The surface our binder covers has three parts: a helical face mixing polar and greasy side chains, a stretch of strands with a histidine and acidic residues, and the loop at the end of the chain. It belongs to a peptidase C1A papain C-terminal domain-containing protein from Hyphomonas, and the binder is a nanobody. All the structures and outcomes here are model predictions, so experiments might tell a different story.

Here is the target: MSCLSCATSTAHGLMAATPEDLSVEYLFYHSVQQMPAANPDEGTTFDATASALLFEGQPAEQIWPYANIQAYGADWNPPAHSAPLHKAHLDSVPSNFDDIAAQFLQGRAVVMGLIITDSFYQCDHSGMLPLLTPDTERAGHAVLGVGSASNGADQFILVRNSWGAGWGMSGHAWLPRAYLELHLIEARMVEQKRTGP

And here is the starting nanobody: QVQLQESGGGLVQPGGSLTLSCAASGYTAGRFLIGWFRQAPGKENEGVAAIFIKSGFLTYADSVKGRFTISRDNAKDTVYLRMNSLKPEDTAIYYCASVSRNERTGGSDEYWGQGTQVTVSS

Predicted starting complex, target first:
């Protein structure tokens, strides 16, 4: 539900070099408010998240900490605060392996939208996905691309997931080019926003 | 060179209506957003409404939902902000802004109009 907000928040903190982590829950809340039903159980979109990041921004994580178990009841609202709000753009990047990997050479991270499959769930502790035939598509998901590598025969993007350190290689996976050619649907980068003219 | 020109601002009484126009000229590749921002005296610049170009997604600040409507005439390259049920707290300079991806650097380029004053006062 908040995987896009997690990936976007990490990318934002890296881009802005903030001394503290940024509040994922604050971004998720405001992205949900941009959806027609404003129902957190129905999730968010890249544009709703881009709107929230641009219009509402994020405070430091301690203002509204992320919880592994979240109840979205009547008291799910931003805490009262006077903390600075960090605003930014979440802009499209061509969603293909080469254009994404080029960003890593510049020290940039890329928010990646995927249709994840059974093999993604079965990522082992080396960060590699098993070869499954068929490899059934299950859900839309967002991860953060942070690097690329090659082993001569194959090329990979290293992604950081939001499912904790027990998944994959300390929360990371090597996604092959062939996997991304089938399952990558969107790529975005967090970019600096000016405060006005 | 991208240029944005706002028009339609003015003085209106509470509960009144105005429509702002933003005429865009000049070419820019990679435009991903066009919309309206406002700045009241002594306050930070804030987003009001925007259109994400590729998807057509419309977004509004919570404070204007249900009262303001953003639209775009692609043939004329013009963006409108219809403002109904205006309140004194809507008083601000309203800026049209366009945001594009810079293909050379990969960052965002922001283009801003000169602004148009909206004053809501009895």
């Amino acid at each position: 539900m908040s995987c896009l907000s997690c990936a976007t928040s990490t990318a934002h903190g890296l881009m802005a070099a903030t001394p503290e982590d940024l509040s994922v829950e604050y971004l998720f809340y405001h992205s949900v408010q941009q959806m027609p039903a404003a129902n957190p159980d129905e999730g968010t979109t890249f544009d709703a998240t881009a709107s929230a990041l641009l219009f509402e921004g994020q405070p430091a994580e301690q203002i509204w900490p992320y919880a592994n178990i979240q109840a979205y009841g009547a008291d799910w609202n931003p805490p009262a605060h006077s903390a600075p709000l960090h605003k930014a753009h979440l802009d499209s990047v061509p969603s293909n392996f080469d254009d994404i990997a080029a960003q890593f050479l510049q020290g940039r991270a890329v928010v990646m939208g995927l249709i994840i499959t059974d093999s993604f769930y079965q990522c082992d502790h080396s960060g590699m996905l098993p070869l499954l035939t068929p490899d059934t598509e299950r859900a839309g998901h967002a991860v953060l691309g942070v690097g690329s590598a090659s082993n001569g025969a194959d090329q990979f993007i290293l992604v950081r997931n939001s499912w904790g350190a027990g998944w994959g290689m300390s929360g990371h996976a090597w996604l092959p080019r062939a996997y991304l050619e089938l399952h990558l649907i969107e790529a975005r980068m967090v970019e600096q926003k000016r405060t006005g003219p | 060179q991208v240029q944005l020109q706002e028009s339609g601002g003015g003085l209106v009484q509470p509960g009144g209506s105005l429509t702002l126009s933003c005429a865009a000229s000049g070419y820019t590749a990679g435009r991903f957003l066009i919309g309206w921002f406002r700045q009241a005296p002594g306050k930070e610049n804030e987003g009001v409404a925007a259109i994400f170009i590729k998807s057509g997604f419309l977004t509004y600040a919570d404070s204007v939902k249900g009262r303001f409507t953003i639209s775009r005439d692609n043939a004329k390259d013009t963006v409108y902000l219809r403002m109904n049920s205006l309140k004194p707290e809507d008083t601000a300079i309203y800026y049209c802004a366009s945001v594009s991806r810079n293909e050379r650097t990969g960052g965002s380029d922001e283009y801003w109009g000169q602004g148009t004053q909206v004053t809501v006062s009895s």

We number straight along each chain, without an antibody numbering scheme. At the start, the binder's CDR2 loop lies on the helices, CDR1 and CDR3 meet the strands, and framework residues touch both the helices and the tail. Each trial edits the best design so far, the incumbent.

We begin in CDR2, with asparagine in place of Ser55 and arginine in place of Phe57. Following these edits, the binder is predicted to bind much more weakly. Ser55 had hydrogen-bonded to the target's Asp47, while Phe57 lay against Asp47 and Ala48. An arginine near an aspartate sounds attractive, but the variant cannot be placed reliably on the target, and we cannot separate the two edits.

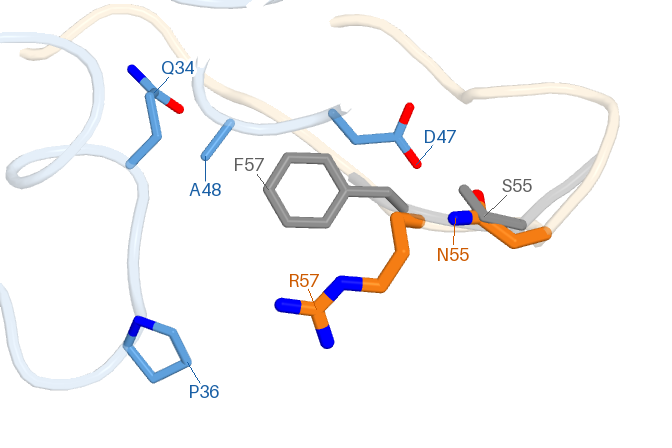
Asparagine at 55 and arginine at 57 are laid onto the earlier pose near the target's Asp47 and Ala48, with old side chains gray, new ones orange and target residues blue. Each close-up shows one of several predicted models, with close polar atoms joined by dashes; a bond that most other predictions lack is treated as absent in the text.

Now take arginine in place of Gly107, in CDR3. In silico, this should raise affinity for the target. The glycine only grazed the target's Glu191; the arginine forms a salt bridge with it and rests against the target's Arg108, despite their like charges. Elsewhere, the binder's Glu110 gains a salt bridge to the target's Arg194, so the benefit may be spread along the loop. This becomes the incumbent.

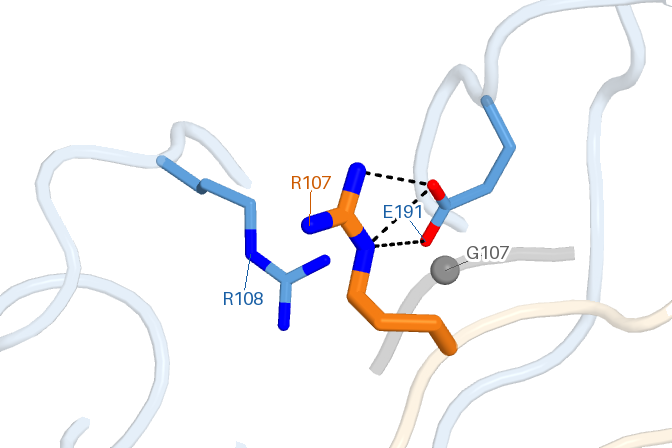
Arginine in place of Gly107 is shown with the target's Arg108 and Glu191.

Further along CDR3 comes leucine in place of Glu110. With this edit, the modelled binder appears to bind far less tightly. The glutamate had hydrogen bonds to the target's His89 and the backbone of Arg194, as well as that salt bridge. Leucine still touches His89 but loses the rest, which suggests that this spot needs polar partners more than greasy bulk. Glu110 stays.

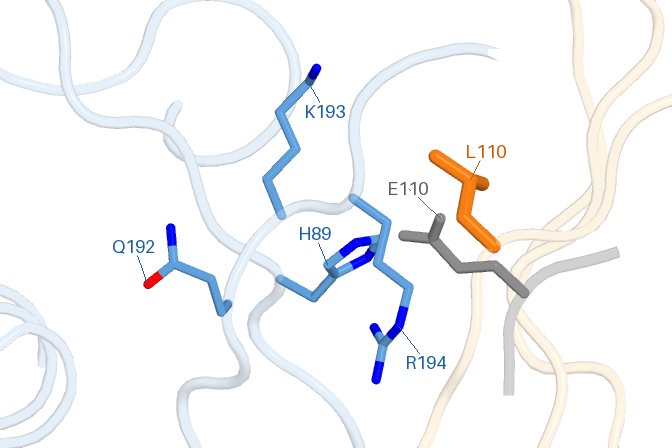
Leucine in place of Glu110 is shown with the target's His89, Lys193 and Arg194.

Next is lysine in place of the binder's Ser108. In simulations of the complex, this variant binds much less favorably than the incumbent. The serine hydrogen-bonds to the target's Asp91. Lysine gives that up and reaches the backbone of the target's Gln192, while the binder's Arg107 and Glu110 both lose their salt bridges. A positive charge ought to suit these acidic surroundings, but the long side chain seems to unsettle its neighbours.

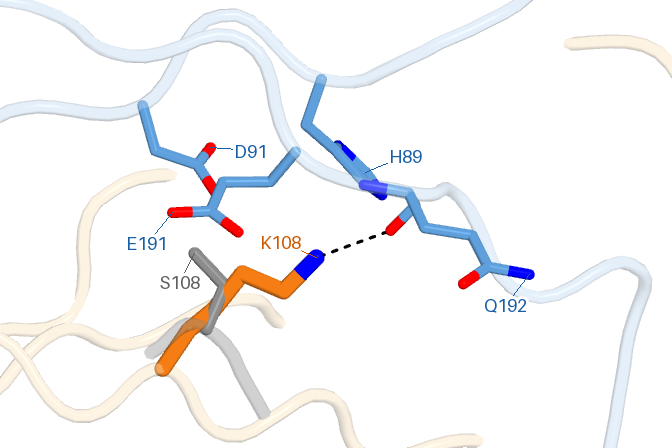
Lysine in place of Ser108 is shown with the target's Asp91, Glu191 and Gln192.

Back in CDR2, we have asparagine in place of Thr59. What this does to predicted binding is reduce it sharply. Threonine hydrogen-bonds to the target's Gln34 and Ser51 and nestles against Ser51 and Phe55, so its combination of a hydroxyl and a methyl group plausibly suits this mixed patch. Asparagine is polar too, but differently shaped, and no trustworthy pose emerges.

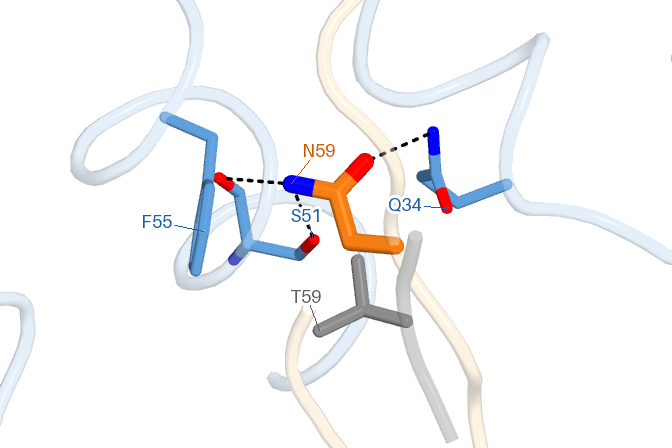
Asparagine in place of Thr59 is shown with the target's Gln34, Ser51 and Phe55.

The next trial pairs arginine in place of Phe32 with aspartate in place of Ser108. Relative to the incumbent, these make the predicted interaction far weaker. Both original residues contact the target's Asp91, and Phe32, in CDR1, also touches Ser92. An aspartate could be repelled by Asp91 and Glu191, but the variant's placement is uncertain and either edit could be responsible.

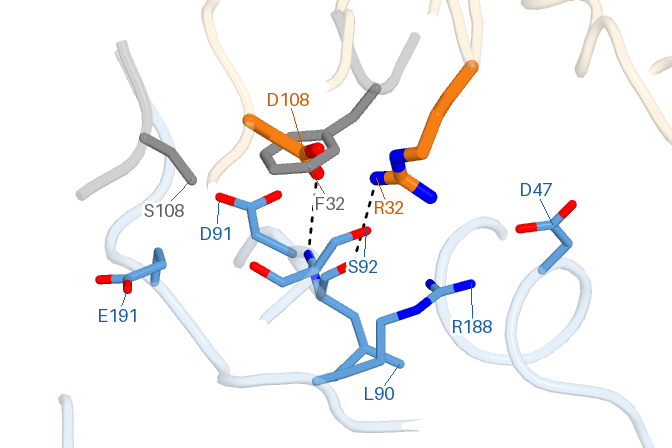
Arginine at 32 and aspartate at 108 are shown with the target's Asp91, Ser92 and Glu191.

Consider now leucine in place of Phe32, with threonine in place of Arg104. Following these edits, the binder is expected to bind more strongly. Leucine stays against the target's Asp91 but lets go of Ser92, and position 104 has no lasting contact before or after. The binder's Ser108 now packs against Asp91, while Glu110 loses its salt bridge. These contacts don't readily explain the gain, and neither edit can claim it alone. Both go forward in the new incumbent.

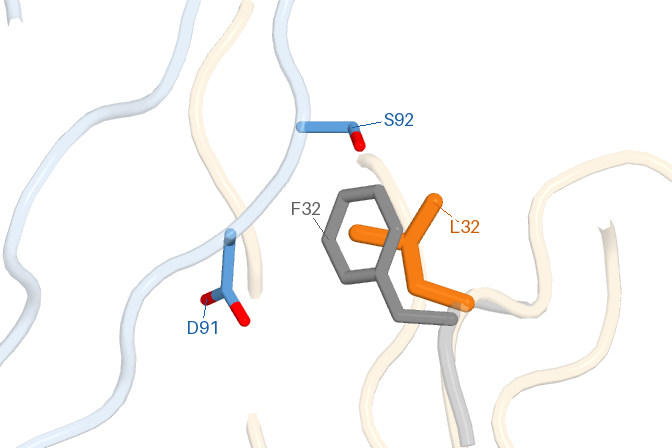
Leucine in place of Phe32 is shown with the target's Asp91 and Ser92.

Then comes tryptophan in place of Arg107. In silico, this should lower affinity considerably. The salt bridge to the target's Glu191 goes, and the ring settles against its Val93, Pro94, Gln103 and Met189. That might look like useful hydrophobic packing, but the whole binder shifts: Leu32 leaves the target's Asp91, and the framework's Phe37 leaves the target's Phe55 and Lys193. Accommodating the ring apparently costs more than the new contacts return.

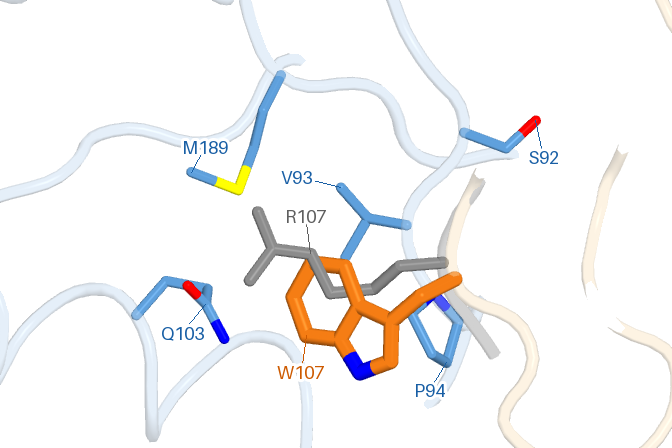
Tryptophan in place of Arg107 is shown near the target's Val93, Pro94, Gln103 and Met189, with the old binder laid onto the new pose.

Let us look at tyrosine in place of Ser108. With this edit, the binder is predicted to bind far less tightly. Serine both touches and hydrogen-bonds to the target's Asp91. Tyrosine also has a hydroxyl, but carries it at the end of a large ring, and no dependable pose is found. Probably there is too little room.

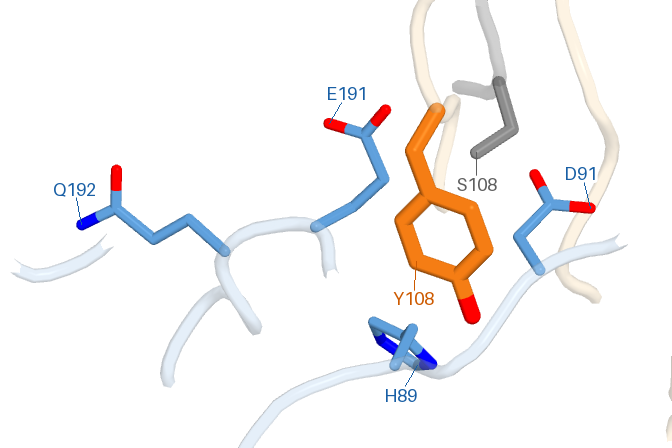
Tyrosine in place of Ser108 is shown with the target's His89, Asp91 and Glu191.

Now we combine asparagine in place of Ser55 with tyrosine in place of Ser108. In simulations, this variant binds much less favorably than the incumbent. It replaces the serines that bond to the target's Asp47 and Asp91, and its position on the target is unresolved. Since the tyrosine alone did as much, we learn little about the asparagine.

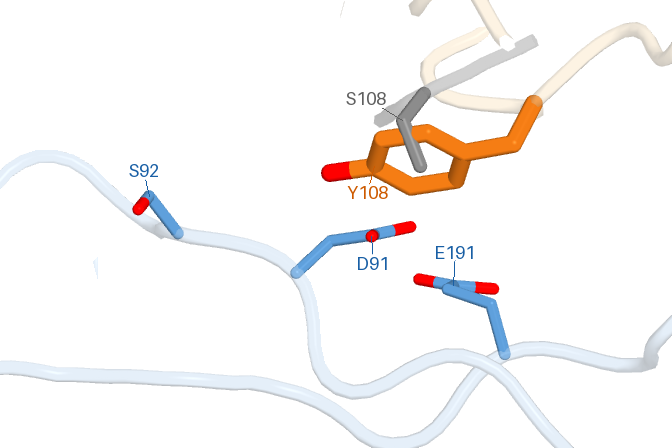
Tyrosine in place of Ser108 is shown with the target's Asp91, Ser92 and Glu191.

In CDR1, we try tyrosine in place of Leu32 and lysine in place of Leu33. What the pair does to computed binding is reduce it greatly. Leu32 had rested on the target's Asp91, while Leu33 just brushed the target's Leu54. Putting a charge near that greasy residue could be costly, but with two edits and no reliable pose, this is conjecture.

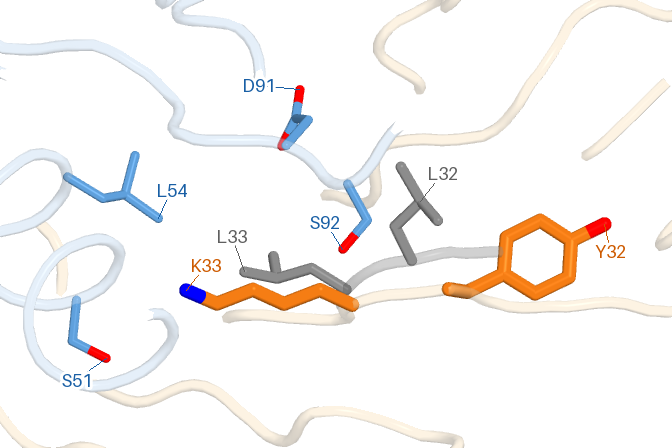
Tyrosine at 32 and lysine at 33 are laid onto the earlier pose near the target's Leu54 and Asp91.

Next are arginine in place of Ser55 and asparagine in place of Ser108. Relative to the incumbent, they make the modelled interaction much weaker. Each new side chain could in principle bond to the target aspartate that its serine held, yet the binder finds no convincing placement. Both are larger than serine, so fit may be the trouble at either site.

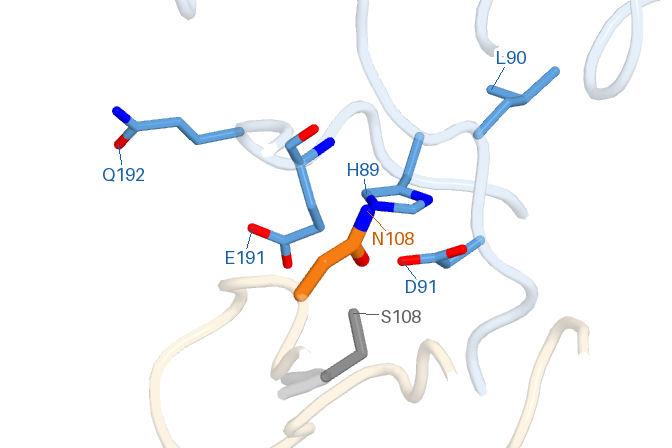
Asparagine in place of Ser108 is laid onto the earlier pose near the target's His89, Asp91 and Glu191.

Here we have serine in place of Lys54 and threonine in place of Ser108. Following these edits, the binder is predicted to bind more weakly, though the drop is smaller than with the other replacements at 108. Threonine preserves both the hydrogen bond and the packing with the target's Asp91, and the binder's position 54 makes no steady contact either way. The contacts leave the loss unexplained, and it could come from either edit.

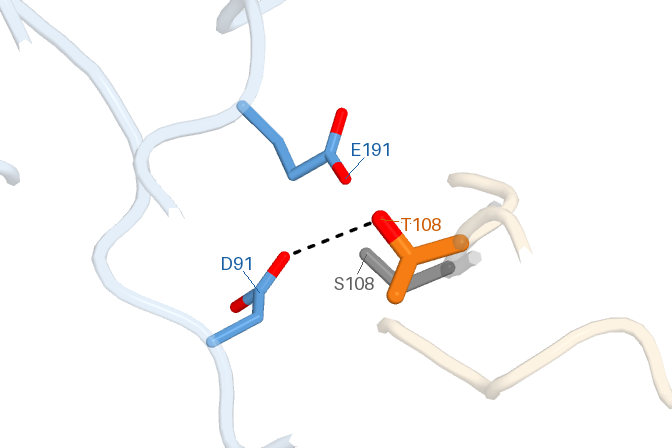
Threonine in place of Ser108 is shown with the target's Asp91 and Glu191.

What about glycine in place of Arg107, restoring the starting residue? In silico, this should leave affinity about the same. The salt bridge to the target's Glu191 disappears, but so does the like-charge encounter with the target's Arg108, and glycine only skims the surface. Perhaps the two effects offset each other here, although that doesn't explain why arginine helped earlier; its value may depend on the edits at 32 and 104. The incumbent keeps its arginine.

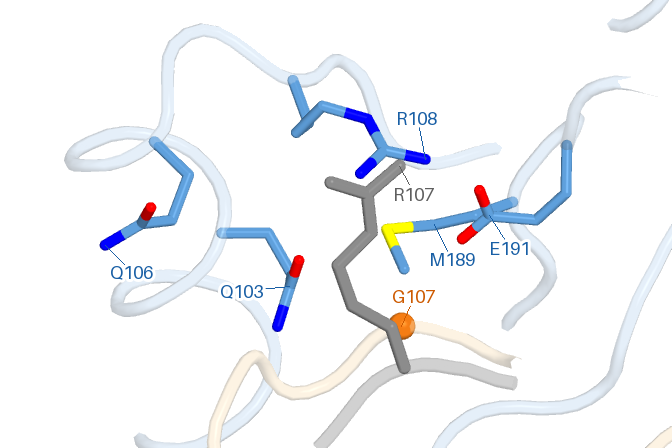
Glycine in place of Arg107 is shown with the target's Gln103, Arg108, Met189 and Glu191.

We turn to glutamine in place of Phe57, with lysine in place of Arg107. With these edits, the modelled binder appears to bind far less tightly. Glutamine trades the ring's packing on the target's Gln34, Asp47 and Ala48 for a hydrogen bond to the Gln34 backbone, and the binder's Thr59 loses its own bond to Gln34 and its contact with the target's Phe55. Lysine loses the bridge to Glu191 yet remains near the target's positive Arg108. Either change could hurt, so neither is kept.

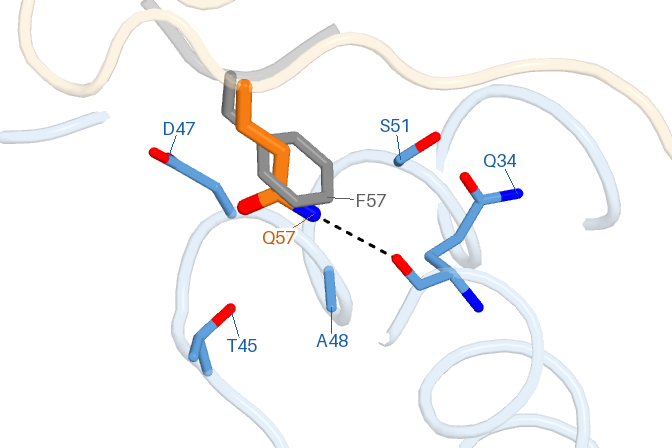
Glutamine in place of Phe57 is shown with the target's Gln34, Asp47 and Ala48.

The best design overall, then, carries leucine in place of Phe32, threonine in place of Arg104 and arginine in place of Gly107. It is predicted to bind far better than the start, with a confidently modelled interface.

Its sequence is: QVQLQESGGGLVQPGGSLTLSCAASGYTAGRLLIGWFRQAPGKENEGVAAIFIKSGFLTYADSVKGRFTISRDNAKDTVYLRMNSLKPEDTAIYYCASVSRNETTGRSDEYWGQGTQVTVSS

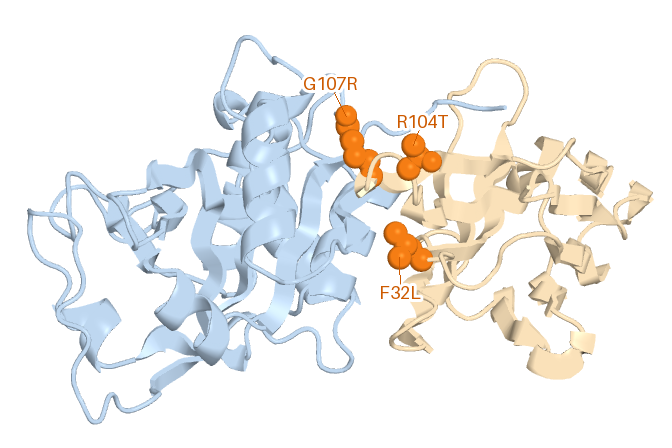
The whole final complex is shown with the target pale blue, the binder pale orange and the side chains that differ from the start as orange spheres.

So what does this target want? On the helices, the predictions favor the binder's Thr59, compact and able both to bond and to pack, against the target's Gln34, Ser51 and Phe55. They also support keeping a small hydroxyl at 55 and an aromatic ring at 57 beside the target's Asp47, although those positions were only changed alongside others. The binder's Phe37, Phe52, Tyr95 and Trp112 supply further packing on the helices and tail, but were never tested.

On the strands, the predictions favor serine at the binder's 108, bonded to the target's Asp91, and glutamate at 110, bridging the target's His89 and the Arg194 backbone. Leucine at 32 does well in company with threonine at 104. Arginine at 107 can pair with the target's Glu191, though glycine serves about equally in the final design. The things to avoid, by these predictions, are long or bulky side chains at 108, a large ring at 107, a greasy replacement at 110, and giving up a close-fitting residue merely because an opposite charge lies nearby.